# Fitting a minibinder to a Halomonadaceae cation transporter

The target is a cation transporter from Halomonadaceae, or possibly one domain of it. Its site spans strands, helices and loops, which an 82-residue minibinder meets with its second and third helices.

Target sequence: MKFDQFVRLARQSSIAELHIESHEGNVFVFRALTQDGEENVLEDSHGQPLRPHSLSDARERLIKAGGLEELPLYLVQQVPYDEMIGLEADQEAHKTPMTLHSGV

Starting binder: SVSRRDIEELARLMREFMRSASPDERHLTLEKLRDLQRLARRGEVTVMSIENHVEILMNIFKDNERNRRRLREFLRRFRASQ

Here is the predicted structure of the unmutated complex.
Amino acid sequence: MKFDQFVRLARQSSIAELHIESHEGNVFVFRALTQDGEENVLEDSHGQPLRPHSLSDARERLIKAGGLEELPLYLVQQVPYDEMIGLEADQEAHKTPMTLHSGV
Amino acid sequence: SVSRRDIEELARLMREFMRSASPDERHLTLEKLRDLQRLARRGEVTVMSIENHVEILMNIFKDNERNRRRLREFLRRFRASQ
Repeated sequence: MKFDQFVRLARQSSIAELHIESHEGNVFVFRALTQDGEENVLEDSHGQPLRPHSLSDARERLIKAGGLEELPLYLVQQVPYDEMIGLEADQEAHKTPMTLHSGV
Repeated sequence: SVSRRDIEELARLMREFMRSASPDERHLTLEKLRDLQRLARRGEVTVMSIENHVEILMNIFKDNERNRRRLREFLRRFRASQ
């Protein structure tokens, strides 16, 4: 899903949730969940995944787009294989609500 | 540049936070501690790595003002030393 398309759909309340996925080694991606249950990685105009370099950068991109204040936003932390051993929680235990503006 | 002292202080804060954390907070914090330790062993900790860890920890502990205050103080001292 292109970022501009995502912004238009989000303003129409067609996006249920946006996940900022944090991966090992400071790697981030955006994943949008549509109201009809589809998941899409957000992409640049060339079809490459957007890769913000921080939570602050991710927030800045969303703030710059405008009109996303009502969008449910979550930090999703990916767990390396060795940490999954002994886990009791499912995927939802790694999903933390976040605000659009920085809390730092 | 990021000193070994800065890395060790952040790791110590994470361990302290985990002692009183909920199971979910503890799990998420442990993941970040392991990520920091792995980056440190590779000599790959950057200023951005530290700032990103603090920002994630601030979100994990968004309802814990004591932990957030300690993170803000750490970040202030860290930035002043750069």

Every structure and every effect on binding here is a computed prediction rather than a measurement. Mutations are always in the binder, and each design is compared with the parent sequence, meaning the best one so far.

## Along helix 3

Problem 1. Binder Glu55 hydrogen-bonds to target Ser56, pairs with Arg59 and touches Leu55 and Val104. Might E55W be expected to bind more poorly?

Solution. Yes, poorer binding is expected, and no reliable pose emerges. Bulky, uncharged tryptophan probably cannot replace the carboxylate's polar contacts.

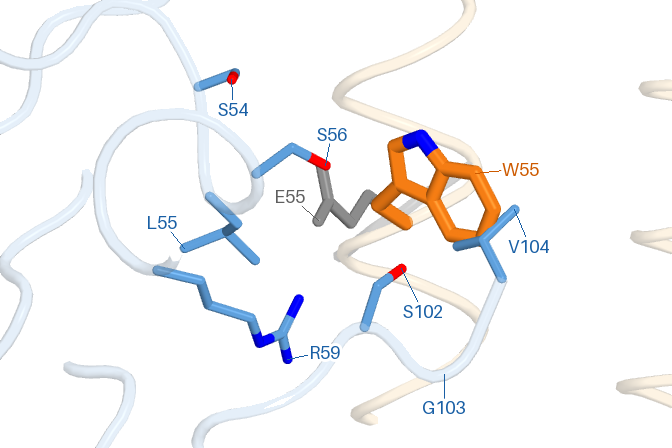
E55W overlaid on the parent pose, with the old side chain gray, the new one orange, and target residues including Ser56 and Arg59 blue. Here and below, any dashes link polar atoms that lie close in one sampled model; only those that persist from model to model count as bonds in the text.

Problem 2. Binder Asn52 rests against target Phe28 and Ser54 and hydrogen-bonds to the His53 backbone. Tag N52Q as better, worse or tied.

Solution. Worse, by prediction, with the binder's placement uncertain. An extra methylene may push the amide past its backbone partner.

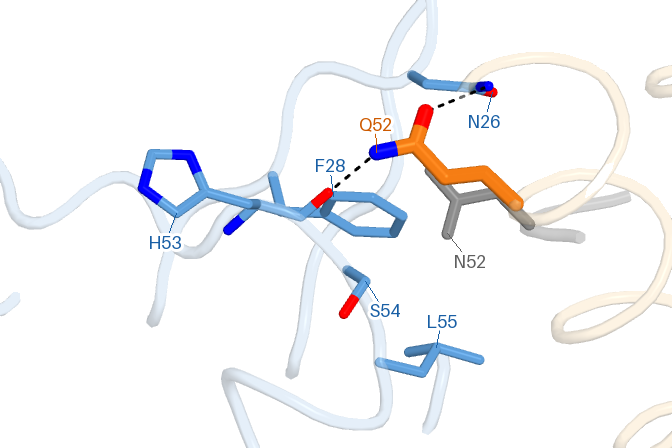
N52Q beside target Phe28, His53 and Ser54.

Problem 3. Binder Asn59 touches target Leu75. With N59K as the only difference, would binding remain the same?

Solution. No, predicted binding decreases. There is no dependable pose, but nearby target Arg59 may repel the lysine.

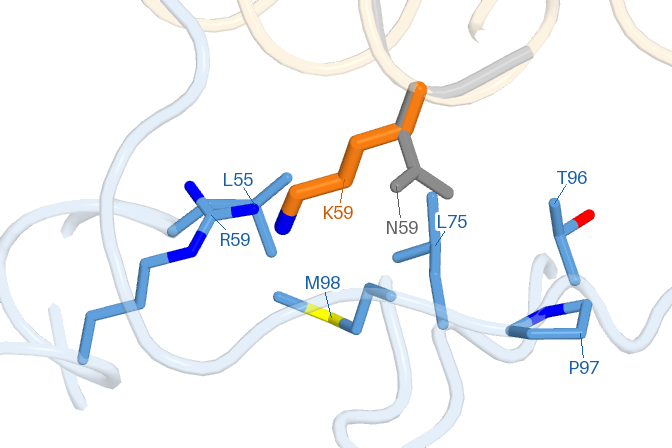
N59K overlaid on the parent pose, near target Arg59 and Leu75.

## Position 24 in helix 2, alongside helix 3

Problem 4. Binder Asp24 has no lasting contact, while Ile56 nestles against target Phe28, Leu55 and Leu75. Could D24M/I56L boost binding?

Solution. No, it is predicted to reduce binding, leaving the pose unresolved. Leucine's different branching may fit the hydrophobic patch poorly, though either mutation could be responsible.

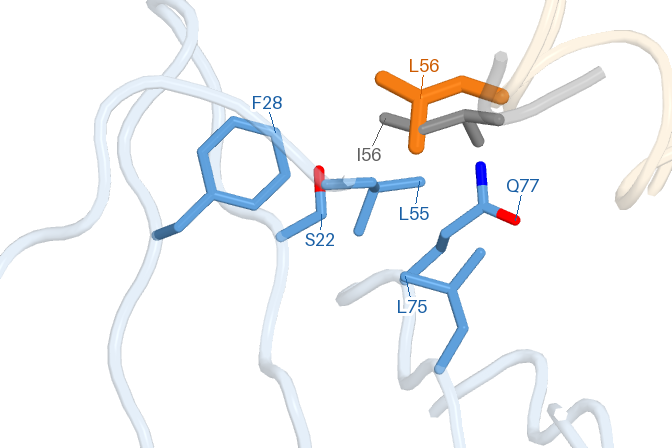
I56L among target Phe28, Leu55 and Leu75.

Problem 5. D24E/E55D lengthens the binder's unengaged Asp24 and shortens Glu55, the partner of target Ser56 and Arg59. Say whether it hurts or helps.

Solution. It hurts predicted binding, and the docking is uncertain. Aspartate may fall short of those partners, but its effect is not isolated.

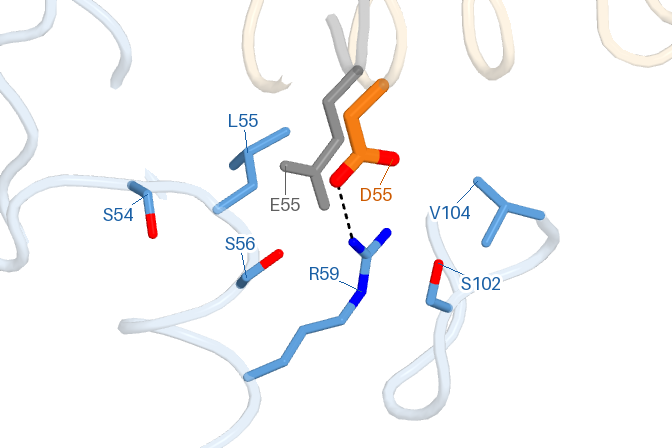
E55D near target Ser56 and Arg59.

Problem 6. D24K reverses the charge of binder Asp24, which lacks a steady partner. Does this design bind more tightly than the parent sequence?

Solution. Yes, it is predicted to bind far more tightly and becomes the parent sequence. Lys24 hydrogen-bonds to the backbones of target Glu92 and Lys95 and touches Ala93, plausibly because its long side chain brings an amine within reach of carbonyls. Binder Glu31 and Arg38 also gain contacts.

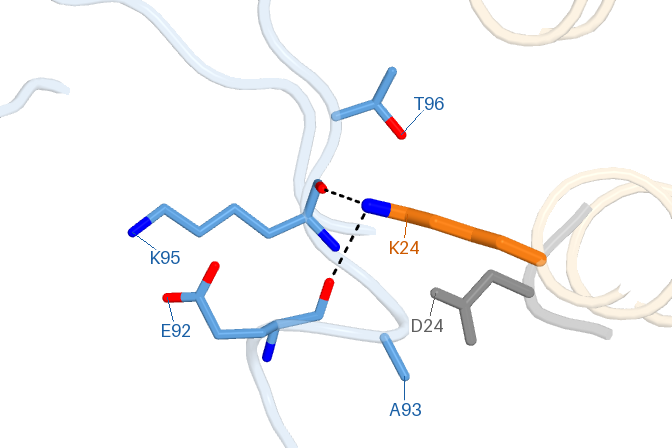
D24K beside target Glu92, Ala93 and Lys95.

Problem 7. Binder Lys24 holds the target backbone at Glu92 and Lys95, as Glu55 does at Leu55 and Ser56. Might K24R/E55D be expected to bind more poorly?

Solution. Yes, far poorer binding is expected, with no trustworthy pose. Both charges are preserved, suggesting that length or shape matters at one or both positions.

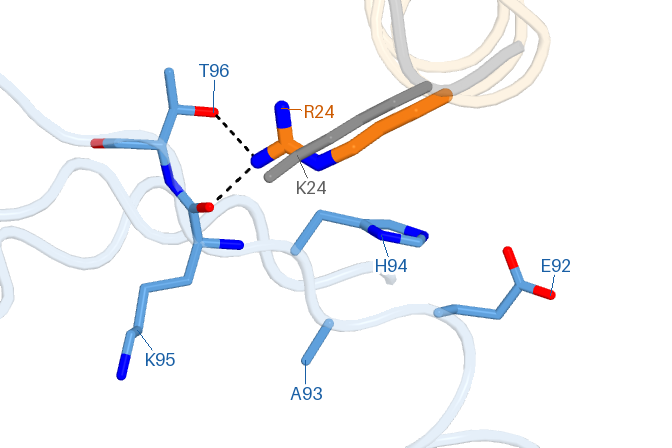
K24R near target Glu92, His94 and Lys95.

## Farther along helix 2

Problem 8. Binder Glu31 touches target Val79 and hydrogen-bonds to His94, close to acidic Glu88. Tag E31I as better, worse or tied.

Solution. Better in the prediction, so it is kept. Ile31 still meets target Val79, and binder His27 gains a hydrogen bond to target His94. Isoleucine likely preserves packing while removing charge repulsion.

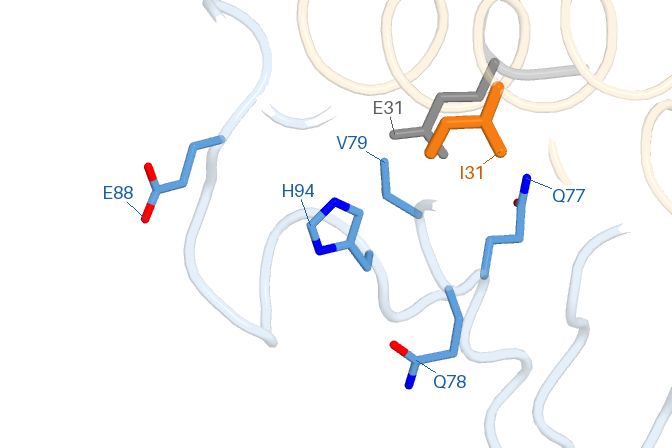
E31I beside target Val79, Glu88 and His94.

Problem 9. Binder Arg38 forms salt bridges with target Glu24 and Glu83. If R38I were the only change, would binding hold steady?

Solution. No, predicted binding falls sharply, and no clear pose remains. Losing the positive charge that complements these acids is the likely cause.

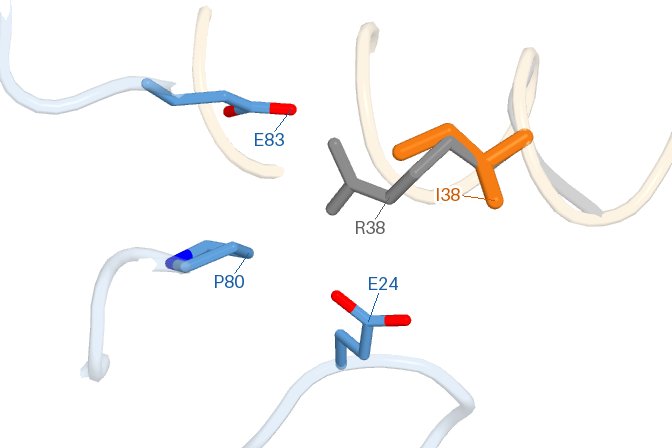
R38I overlaid on the parent pose, near target Glu24 and Glu83.

## Across the two-helix face

Problem 10. Binder Asn52 bonds to the target's His53 backbone, while Ile60, also in helix 3, grazes target Gln77. Could N52D/I60V boost binding?

Solution. Yes, a boost is predicted, and both mutations carry forward. In a shifted pose, Asp52 bonds to the target's Leu55 backbone and stays against Phe28 and Ser54; Val60 only brushes target Gln77 and His94. The new seating may help, but neither mutation can be credited alone.

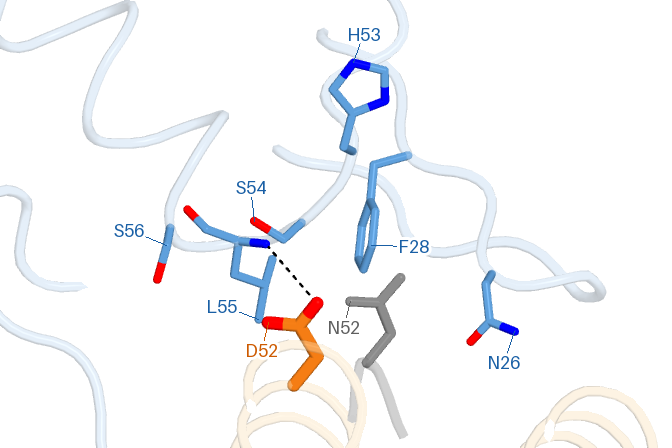
N52D beside target Phe28, Ser54 and Leu55.

Problem 11. In helix 2, binder His27 touches target Val79 and Glu83. Binder Asp35 bonds to the target's Gly25 and Asn26 backbones, near acidic Glu24. Say whether H27R/D35L hurts or helps.

Solution. It greatly hurts predicted binding. Arg27 merely skims target Val79 and Ile85, and Leu35 touches target Gly25 without hydrogen bonding. Binder Arg34 and Arg38 lose their salt bridges to target Glu24. Lost polar contacts probably matter, though the mutations' shares are unknown.

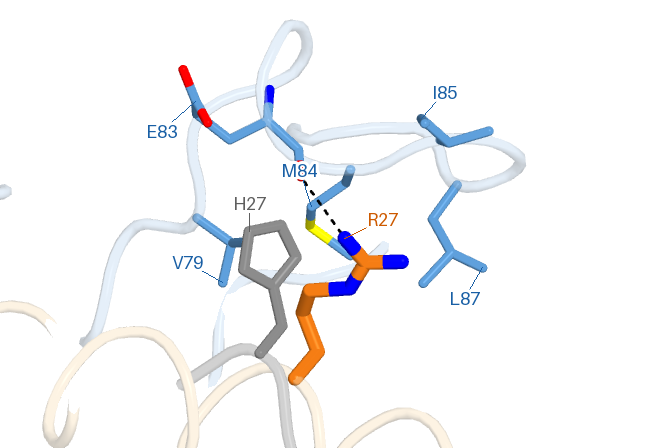
H27R near target Val79, Glu83 and Ile85.

Problem 12. Binder His27 lies against target Val79 and Glu83, and binder Ile56 against target Phe28 and Gln77. Does H27K/I56N bind more tightly than the parent sequence?

Solution. No, predicted binding is far weaker, with no settled pose. Polar asparagine may suit the hydrophobic patch badly, although Lys27 could contribute.

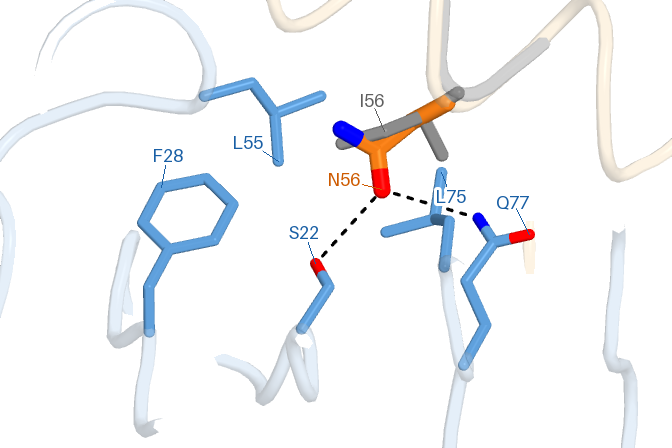
I56N among target Phe28, Leu75 and Gln77.

Problem 13. Binder Lys24 now pairs with target Asp90, bonds to the Glu92 backbone and touches His94. Binder Glu55 pairs with target Arg59. Might K24E/E55L be expected to bind more poorly?

Solution. Yes, much poorer binding is expected. The pose moves, Glu24 finds no stable partner, and Leu55 contacts only target Val104. Losing salt bridges on both helices is a plausible explanation.

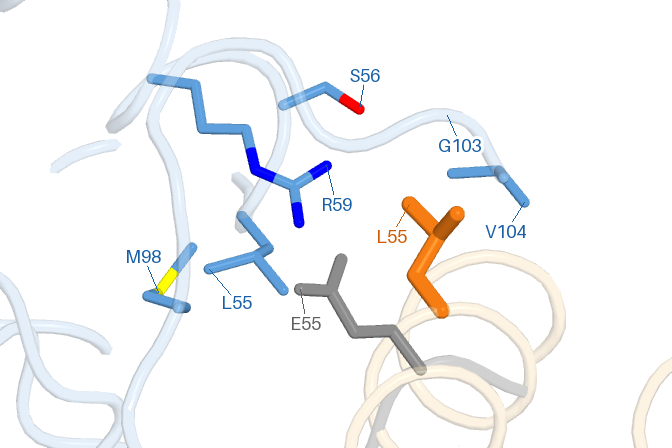
E55L near target Arg59 and Val104.

Problem 14. Binder Asn59 touches target Leu75 and hydrogen-bonds to Thr96 and, through its own backbone, His94. Tag N59E as better, worse or tied.

Solution. Far worse, as computed. Glu59 pairs with target Arg59 and touches Met98, but its former contacts vanish, and the shifted binder loses helix 2 packing at target Val79 and His94. Those losses may outweigh the salt bridge.

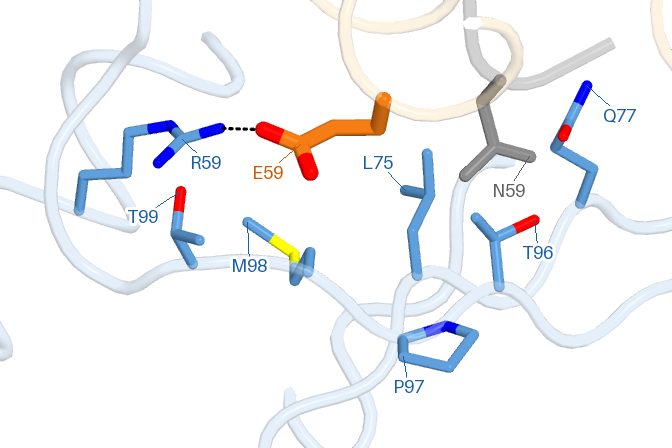
N59E near target Arg59, Thr96 and Met98.

Problem 15. Binder Lys24 engages target Asp90, Glu92 and His94. If K24E were the sole difference, would binding stay the same?

Solution. No, it is predicted to decrease. Glu24 touches and hydrogen-bonds to target His94, but an acid presumably cannot replace lysine beside Asp90. The larger loss with K24E/E55L suggests that E55L does additional harm.

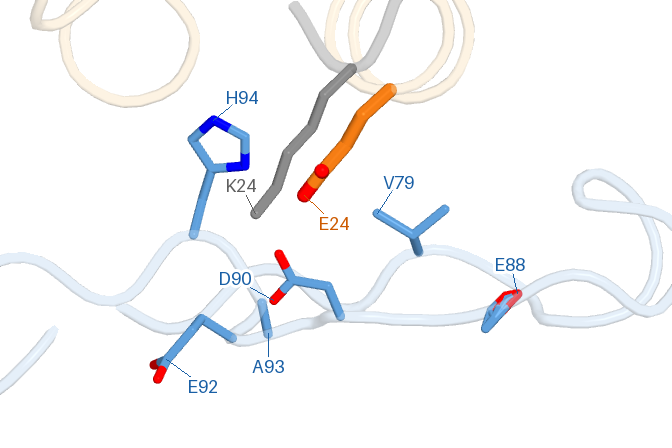
K24E beside target Asp90, Glu92 and His94.

Problem 16. Binder Asp52 bonds to the target's Leu55 backbone, and binder Asn59 contacts target Leu75, His94 and Thr96. Could D52N/N59E boost binding?

Solution. Yes, predicted binding improves, and both mutations are kept. The pose shifts, with Asn52 regaining the target's His53 backbone. Glu59 pairs with target Arg59 and touches both Leu75 and Met98. Since N59E alone fares far worse, Asn52 apparently seats the helix in a way that accommodates Glu59.

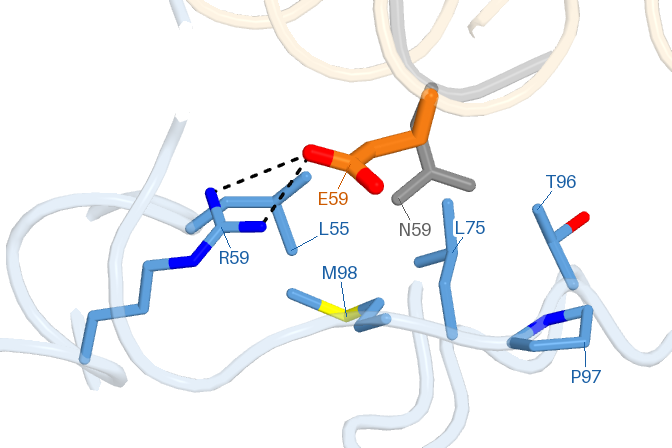
N59E with the old binder overlaid on the new pose, near target Arg59, Leu75 and Met98.

## What the target wants

The best design is this last one, which carries D24K/E31I/N59E/I60V relative to the start. It is predicted to bind far better than the start, with a confidently modelled interface.

Final binder: SVSRRDIEELARLMREFMRSASPKERHLTLIKLRDLQRLARRGEVTVMSIENHVEILMEVFKDNERNRRRLREFLRRFRASQ

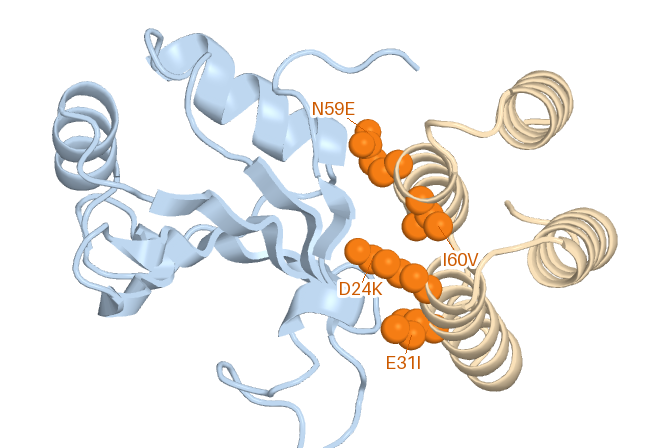
The final complex, with the target pale blue, the binder pale orange and side chains that differ from the start as orange spheres.

On helix 2, the predictions favor Lys24 reaching the target backbone at Glu92 and Lys95, hydrophobic Ile31 against target Val79, and positive Arg38 opposite target Glu24. They also favor keeping His27 and Asp35, though neither is changed alone.

On helix 3, they favor Glu55 for hydrogen bonds around target Ser56, and Ile56 for the target's Phe28, Leu55 and Leu75 patch, although the evidence for Ile56 comes from paired mutations. Glu59 opposite target Arg59 is favored together with the short amide of Asn52. Val60's own contribution remains unknown.

The predictions argue against an acid at binder position 24, isoleucine at 38, glutamine at 52, hydrophobic replacements at 55, lysine at 59, and combining Asp52 with Glu59.